Researcher: Which surface of the target does this binder cover?

Modeller: A largely helical patch of a DoxX family membrane protein from the Terrabacteria group, where aromatic and aliphatic side chains lie among polar ones and short stretches of loop. All structures and binding outcomes here are computed predictions, not measurements.

Researcher: The target sequence is: MTRPHLSRSALAMASLFVFTGTAHFVRPGLFDQVVPPGTPMSARSATLISGAAELAGGLGLLWSPTRPAAHWGLLALLAAVFPANVFMAQHPERYGLPAWALWARLPLQPLLMWLVWRAGRSAD

The starting design, a 74-residue minibinder, is: LHEFFRLYFRALELAEGRIERAQRRQRLAEEARRLSPEERRRIEEAIRREAAEDAADPGEALFVAMAMPPGGFQ

Computed backbone of the complex, before any changes:
Amino acid sequence: MTRPHLSRSALAMASLFVFTGTAHFVRPGLFDQVVPPGTPMSARSATLISGAAELAGGLGLLWSPTRPAAHWGLLALLAAVFPANVFMAQHPERYGLPAWALWARLPLQPLLMWLVWRAGRSAD
Amino acid sequence: LHEFFRLYFRALELAEGRIERAQRRQRLAEEARRLSPEERRRIEEAIRREAAEDAADPGEALFVAMAMPPGGFQ
């Protein structure tokens, strides 16, 4: 039995996505509320599907055989939901947060995508 | 470890409350469109005041915004 070959960034990203993916199932109510109105599925379906994708992607980063699929799947997920983050920053009145806070967190999304990209390349 | 979980779920509770209040303000504003212009203005002013109170604590606002699920983790 061999240990997975993990970089620190792959471990950090896996931990993040497993944690946040699990949170979708523990407290789905909040996640339902942040689904944008243009989403072509119910808010609950979007919450459960994205939670499952995050959990599977995070776990997939821990295994060499699944790491390439998890790498691309998580990047695709983050790219697909980035417009939702922009929507939130453009409509602060819907979320009860000031616009400056929602805009301030927006650069973290490209940073997270960059970290996932690096985790897939170097996890090697 | 327990402190991290506690803070994260505390931030989610705060976020949920903020969203609920914001949704209530939107519903009230929509219903106010049926009222006289004078009554509508009074309600819209009260809505703006409540929204400003939610924004009054920048430390909490940042704490909640950073922990709030990004649309990216849906």

Each mutant is made from the incumbent, the best design so far, and compared with it. Take G to E at position 72, in the binder's tail loop, where glycine grazes target V81, N85 and Q109. Is this mutant predicted to bind less well?

Modeller: Yes, less well, so glycine stays. No reliable pose emerges, but the loop may need glycine's flexibility or small size.

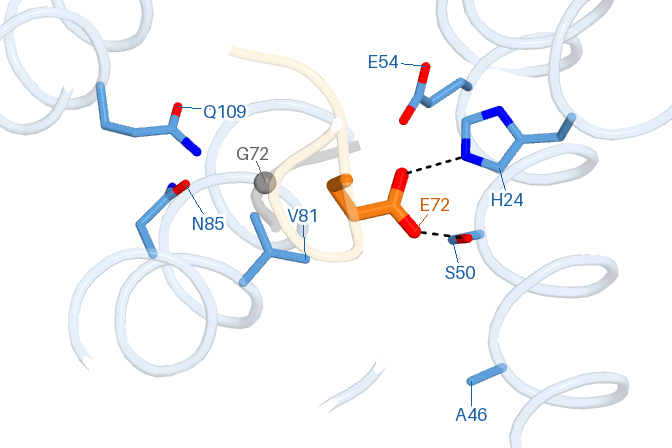
G to E at position 72 near target V81, N85 and Q109, with the old side chain gray, the new one orange and target residues blue. Each close-up shows one of several predicted models, with close polar atoms joined by dashes; the text goes by what most predictions agree on, which may be fewer bonds.

Researcher: In the first helix, binder L12 rests on target L30, and binder E20 skims target Q33. Would I regret ordering L to I at position 12 with E to K at 20?

Modeller: Not really; predicted binding is about the same, and the incumbent stays. Isoleucine reaches target R27 and L30, lysine finds no steady partner, and binder Q23 gains a hydrogen bond to target Q33. The hydrophobic contact seems to survive the change of shape.

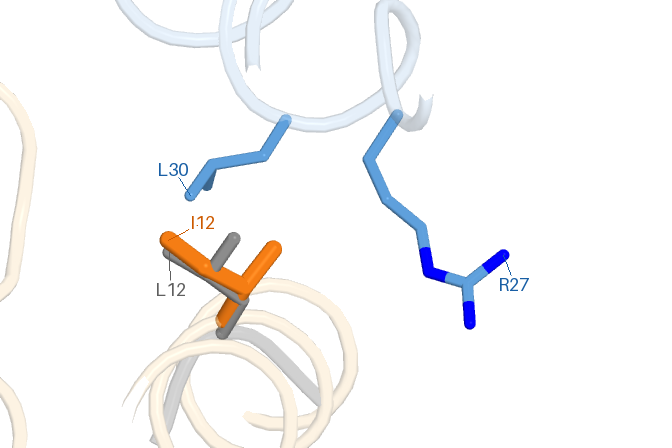
L to I at position 12, with target R27 and L30.

Researcher: Binder R18 hydrogen-bonds to the backbone of target G96 and lies against G96 and L97, while binder A22 brushes target E93 through G96. Do R to Y at position 18 and A to Y at 22 weaken the modelled interaction?

Modeller: Yes, greatly, and the binder cannot be placed with confidence. Losing arginine's hydrogen bond or crowding this surface with two rings could be responsible.

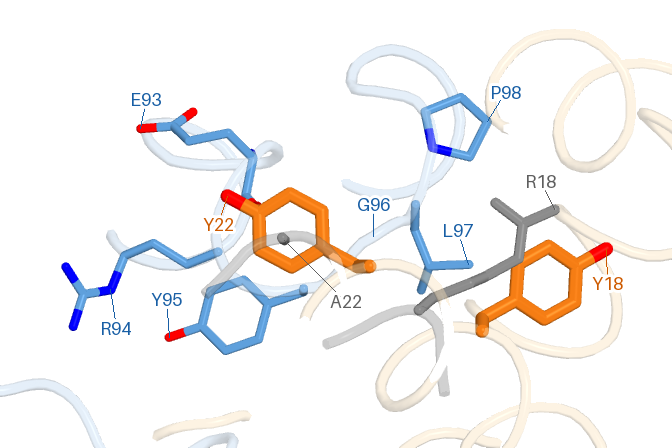
R to Y at position 18 and A to Y at 22, with target E93 through P98.

Researcher: L to A at position 62 changes a third-helix residue that leans on target W100. Is the predicted binding tighter or looser?

Modeller: Looser, with no dependable pose. Alanine is probably too short to cover the tryptophan ring as leucine does.

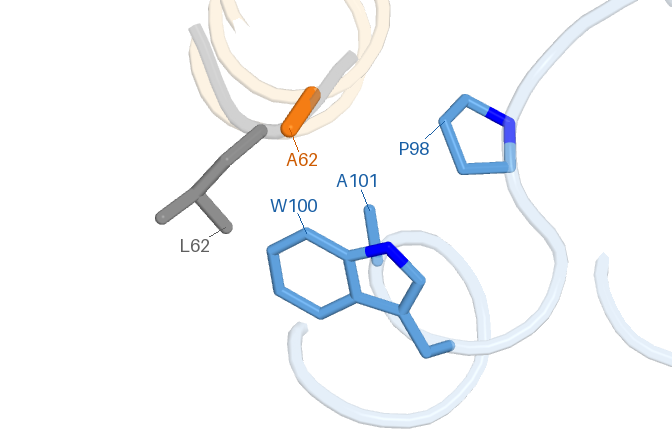
L to A at position 62, with target P98, W100 and A101.

Researcher: Is the binder improved by R to Y at position 18 with E to P at 20? The arginine meets target G96 and L97, and the glutamate just reaches target Q33.

Modeller: It appears not; predicted binding worsens and the pose is uncertain. Both mutants with tyrosine at 18 lose ground, but neither isolates it, and proline could disrupt the helix by itself.

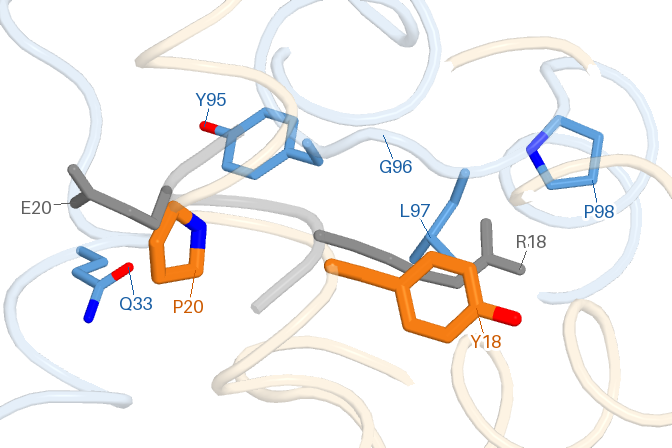
R to Y at position 18 and E to P at 20, with target Q33, G96 and L97.

Researcher: Binder A65, in the third helix, touches target A101, and its backbone hydrogen-bonds to target R105. With A to N at position 65, is the mutant expected to bind less well?

Modeller: Yes, less well. There is no trustworthy pose, though a larger, polar side chain may fit poorly where a methyl group sat.

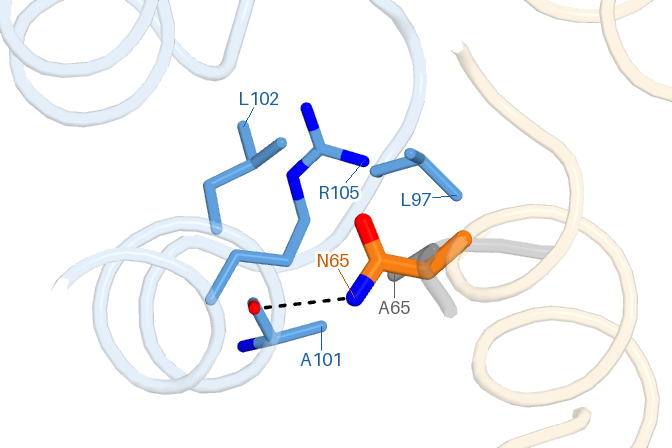
A to N at position 65, with target L97, A101, L102 and R105.

Researcher: One turn earlier, binder A61 sits against target P98. Would I regret ordering A to V at position 61?

Modeller: No, it improves predicted binding, and this mutant becomes the incumbent. Valine touches both P98 and W100 of the target, although binder A65 loses target A101. The branched side chain plausibly fills space between the two rings.

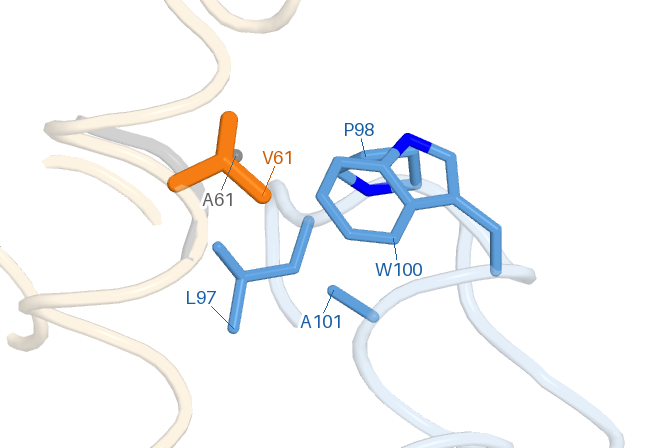
A to V at position 61, with target L97, P98, W100 and A101.

Researcher: In this incumbent, binder G72 lightly touches target R105, L108, Q109 and L112. Does G to E at position 72 weaken the computed interaction here?

Modeller: Yes, severely. Glutamate only grazes target Q109 and L112, while binder Q74 trades packing against target E54 for F31. A charge with no partner near leucines may be costly, as may the loss of flexibility.

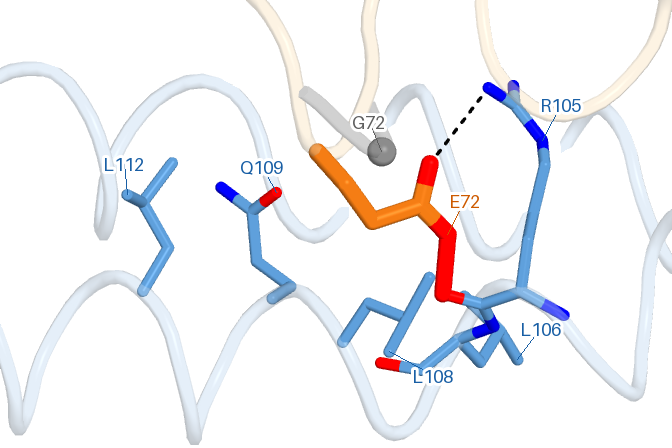
G to E at position 72, with target R105, L108, Q109 and L112.

Researcher: Consider S to P at position 36 with Q to P at 74. The serine, in a loop, has no lasting target contact; the terminal glutamine hydrogen-bonds to target H24 and E54. Tighter or looser, by prediction?

Modeller: Tighter, and both swaps are carried forward. Binder P74 nestles against target F17, L78 and L112, with a backbone hydrogen bond to H24. The binder's backbone also gains bonds from P70 to target N85 and Q109, and from G71 to target Q109. Binder P36 still has no steady contact. A better-seated tail is the likely explanation, though neither swap is seen alone.

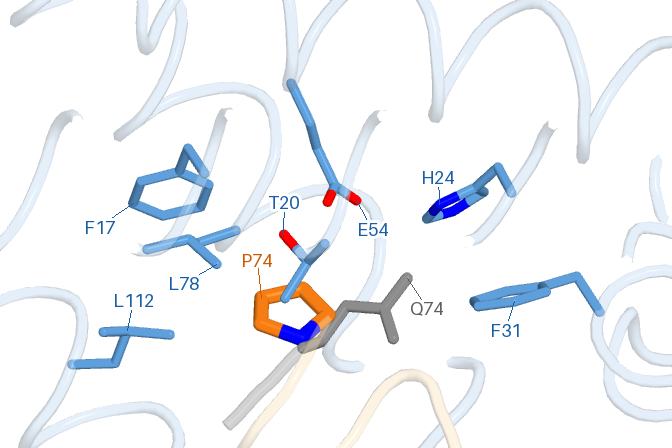
Q to P at position 74, with target F17, H24, L78 and L112.

Researcher: Binder E16 forms a salt bridge with target R27 and touches L30; binder V61 spans target P98 and W100. Is the design improved by E to D at position 16 with V to S at 61?

Modeller: It appears not; predicted binding falls sharply. Aspartate keeps target L30 and hydrogen-bonds to Q33 but loses the salt bridge, while serine retains only target P98. Shorter reach at 16 and less hydrophobic surface at 61 could both contribute.

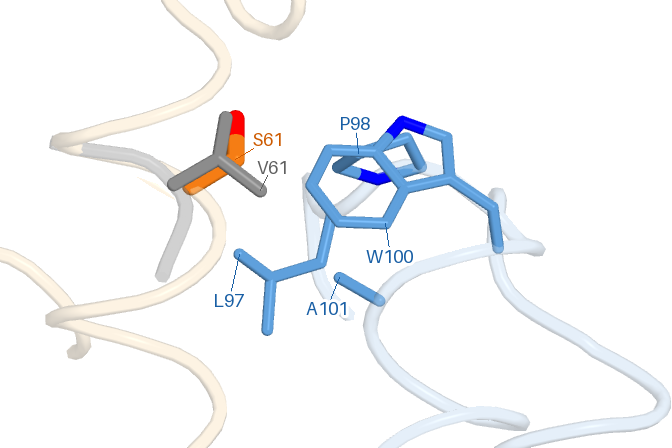
V to S at position 61, with target P98 and W100.

Researcher: Take L to V at position 12 and P to V at 70. The leucine covers target L30; the proline contacts target V81 and N85, with backbone bonds to N85 and Q109. Is this mutant predicted to bind less well?

Modeller: Yes, far less well. Binder V12 touches target R27 and L30, but binder V70 contacts target L108 in place of proline's partners. The proline ring may hold the tail in shape for hydrogen bonding, although the swap at 12 could share the blame.

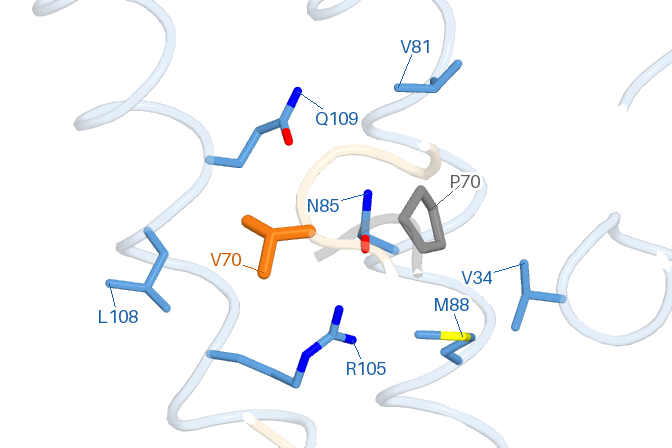
P to V at position 70, with target V81, N85, L108 and Q109.

Researcher: Would I regret ordering Q to R at position 26 with V to L at 61? The glutamine, in the first helix, brushes target E93 and R94; the valine meets target P98 and W100.

Modeller: Probably; modelled binding gets much worse. Arginine lies against target E93 and R94, bringing two positive charges together. Leucine misses target W100, and binder R18 loses its packing against target G96 and L97. Repulsion and a poor fit are both plausible.

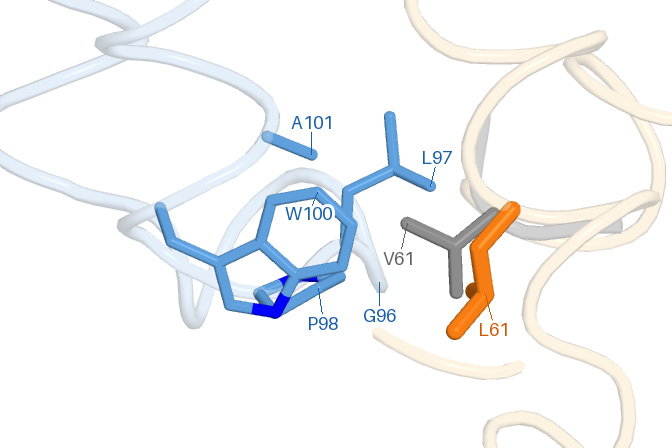
V to L at position 61, with target G96, L97, P98 and W100.

Researcher: The backbones of binder A65 and M68 both hydrogen-bond to target R105, and the methionine lies among target V34, M88 and L97. Do A to Y at position 65 and M to Q at 68 weaken the predicted interaction?

Modeller: Yes, drastically, leaving no credible pose. Tyrosine may be too bulky, and glutamine too polar for methionine's hydrophobic surroundings.

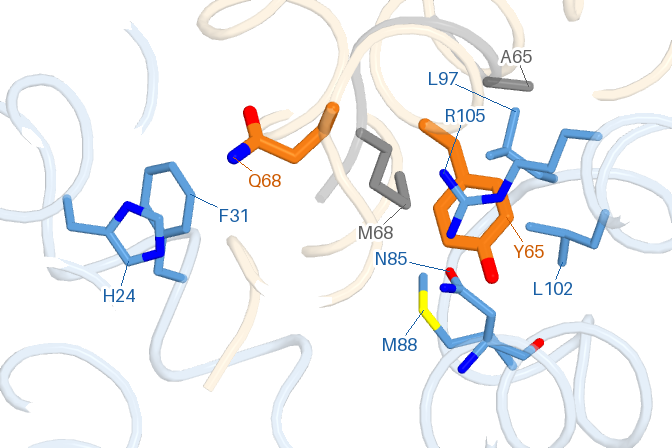
A to Y at position 65 and M to Q at 68, laid onto the earlier design's pose, with target M88, L97 and R105.

Researcher: Binder A22 skims target E93 through G96, and binder G72 skims target L108 and L112. With A to W at position 22 and G to V at 72, is binding expected to be tighter or looser?

Modeller: Much looser. Tryptophan contacts target E93 and R94 and bonds to the E93 backbone, and valine meets target L108. However, backbone bonds from binder P70 to target Q109 and from binder G71 to target N85 disappear. Distortion of the tail may outweigh the added contacts.

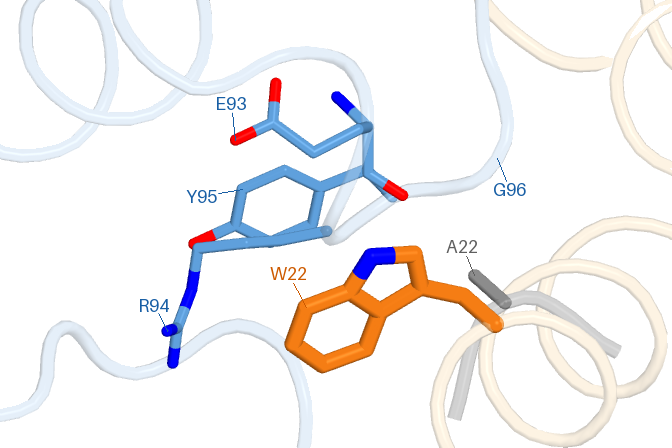
A to W at position 22, with target E93, R94, Y95 and G96.

Researcher: Is the binder improved by F to W at position 4 with L to E at 62? The phenylalanine rests on target F19, the leucine on target W100.

Modeller: It appears not; computed binding is far worse, and the pose is unresolved. Glutamate, like alanine earlier, probably covers target W100 poorly, but the larger ring at 4 may also matter.

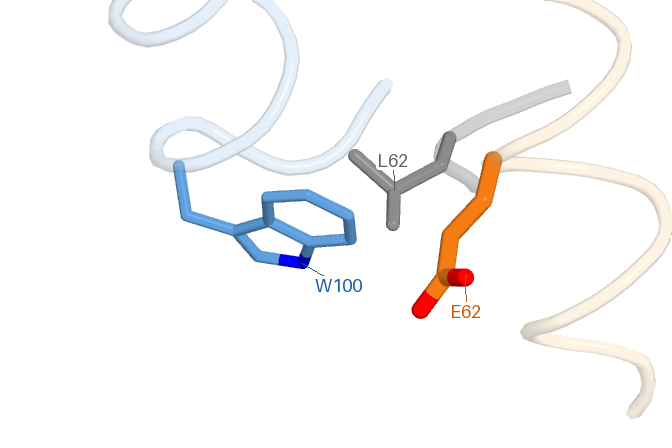
L to E at position 62, with target W100.

Researcher: V to A at position 61 restores the starting residue where valine touches target P98 and W100. Is that mutant predicted to bind less well than the incumbent?

Modeller: Yes, by a wide margin. Alanine keeps target P98 but loses W100; binder A55 also leaves target P98, and binder P70 stops packing against target N85. This lone swap supports the idea that valine helps seat the binder.

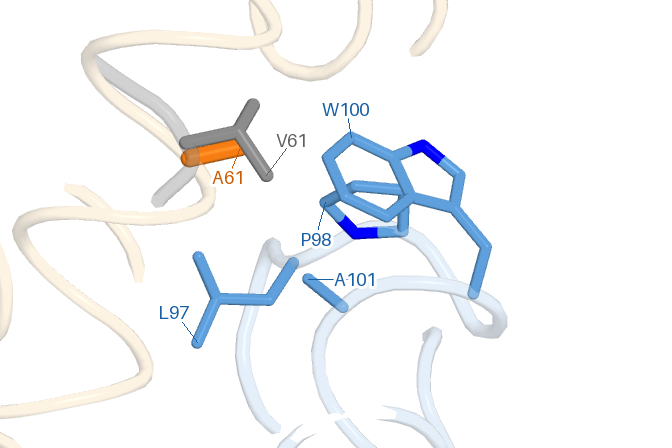
V to A at position 61, with target L97, P98, W100 and A101.

Researcher: Would I regret ordering V to A at position 61 together with Q to R at 26? Again, valine starts against target P98 and W100, and glutamine at the edge of target E93 and R94.

Modeller: Probably; predicted binding is much worse. Alanine again misses target W100, and arginine sits beside the like charge of target R94. The alanine swap causes a large drop alone, so arginine's share is unclear.

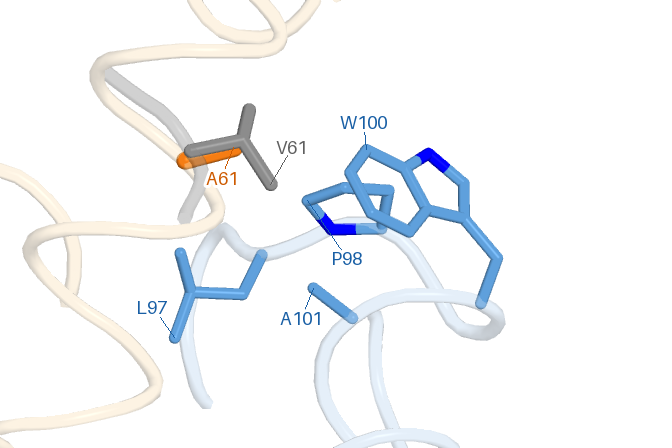
V to A at position 61 in the double mutant, with target P98 and W100.

Researcher: Binder M68 contacts target V34, M88 and L97, while binder G72 grazes target L108 and L112. Do M to R at position 68 and G to N at 72 weaken the modelled interaction?

Modeller: Yes, greatly. Arginine keeps the backbone bond to target R105 but none of methionine's packing, and asparagine meets target H24. A charge probably suits that hydrophobic site badly, and replacing glycine may again strain the tail.

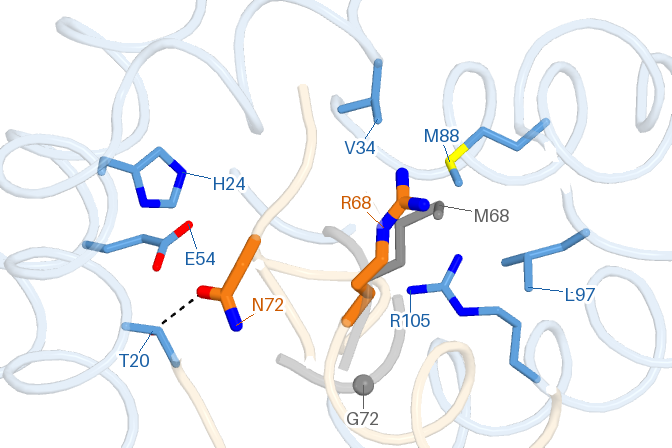
M to R at position 68 and G to N at 72, with target H24, V34, M88, L97 and R105.

Researcher: Binder F5 lies on target F19, and binder Q26 just reaches target E93 and R94. With F to H at position 5 and Q to L at 26, is predicted binding tighter or looser?

Modeller: Tighter, making this mutant the incumbent. Histidine keeps target F19, and leucine settles against target E93 and R94. Binder A22 gains contact with target Y95, and binder Q23 hydrogen-bonds to the backbone of target R94. Leucine may cover the hydrocarbon portions of those charged side chains, though the credit cannot be divided between the swaps.

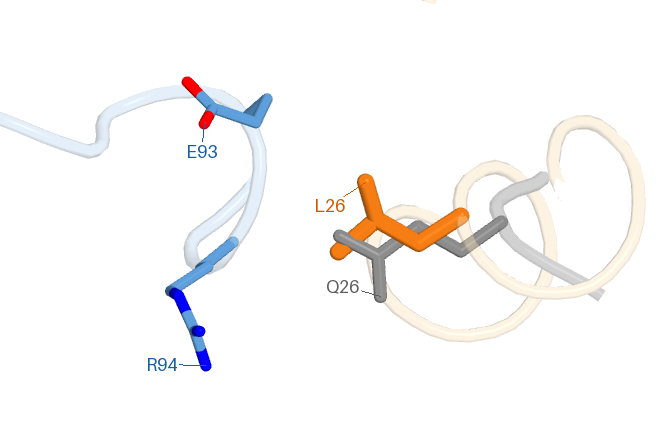
Q to L at position 26, with target E93 and R94.

Researcher: Which design is best overall?

Modeller: That incumbent, predicted to bind far better than the start. It carries H5, L26, P36, V61 and P74, and its sequence is: LHEFHRLYFRALELAEGRIERAQRRLRLAEEARRLPPEERRRIEEAIRREAAEDAADPGEVLFVAMAMPPGGFP

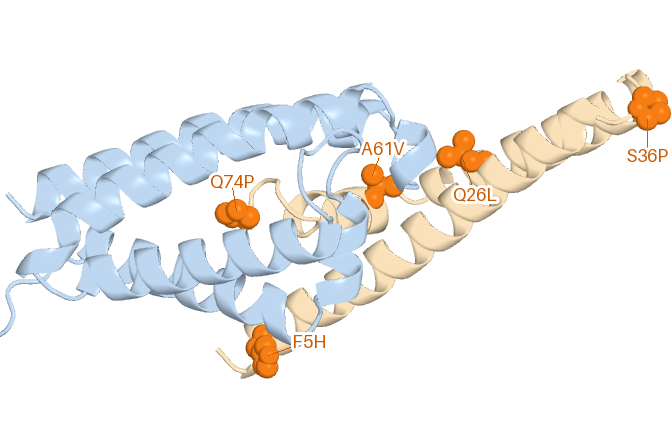
The whole final complex, with the target pale blue, the binder pale orange and side chains that differ from the start as orange spheres.

Researcher: So what does this target want from a binder?

Modeller: In the third helix, the predictions favor hydrophobic side chains of a particular size: valine at 61 against target P98 and W100, leucine at 62 on W100, and a small residue at 65. Single swaps support these, along with glycine at 72.

The remaining evidence comes from paired swaps and is less certain. In the tail, the predictions favor methionine at 68 against target M88 and L97, proline at 70 with backbone bonds to target N85 and Q109, and proline at 74 against target F17, L78 and L112. Along the first helix, they favor rings around target F19, an aliphatic residue at 12 on target L30, glutamate at 16 reaching target R27, arginine at 18 bonding to target G96, and leucine at 26 beside target E93 and R94.

They argue against polar or charged replacements at 61, 62 and 68, large aromatics at 18, 22 and 65, a positive charge beside target R94, and giving up the tail's backbone hydrogen bonds for extra side-chain contact.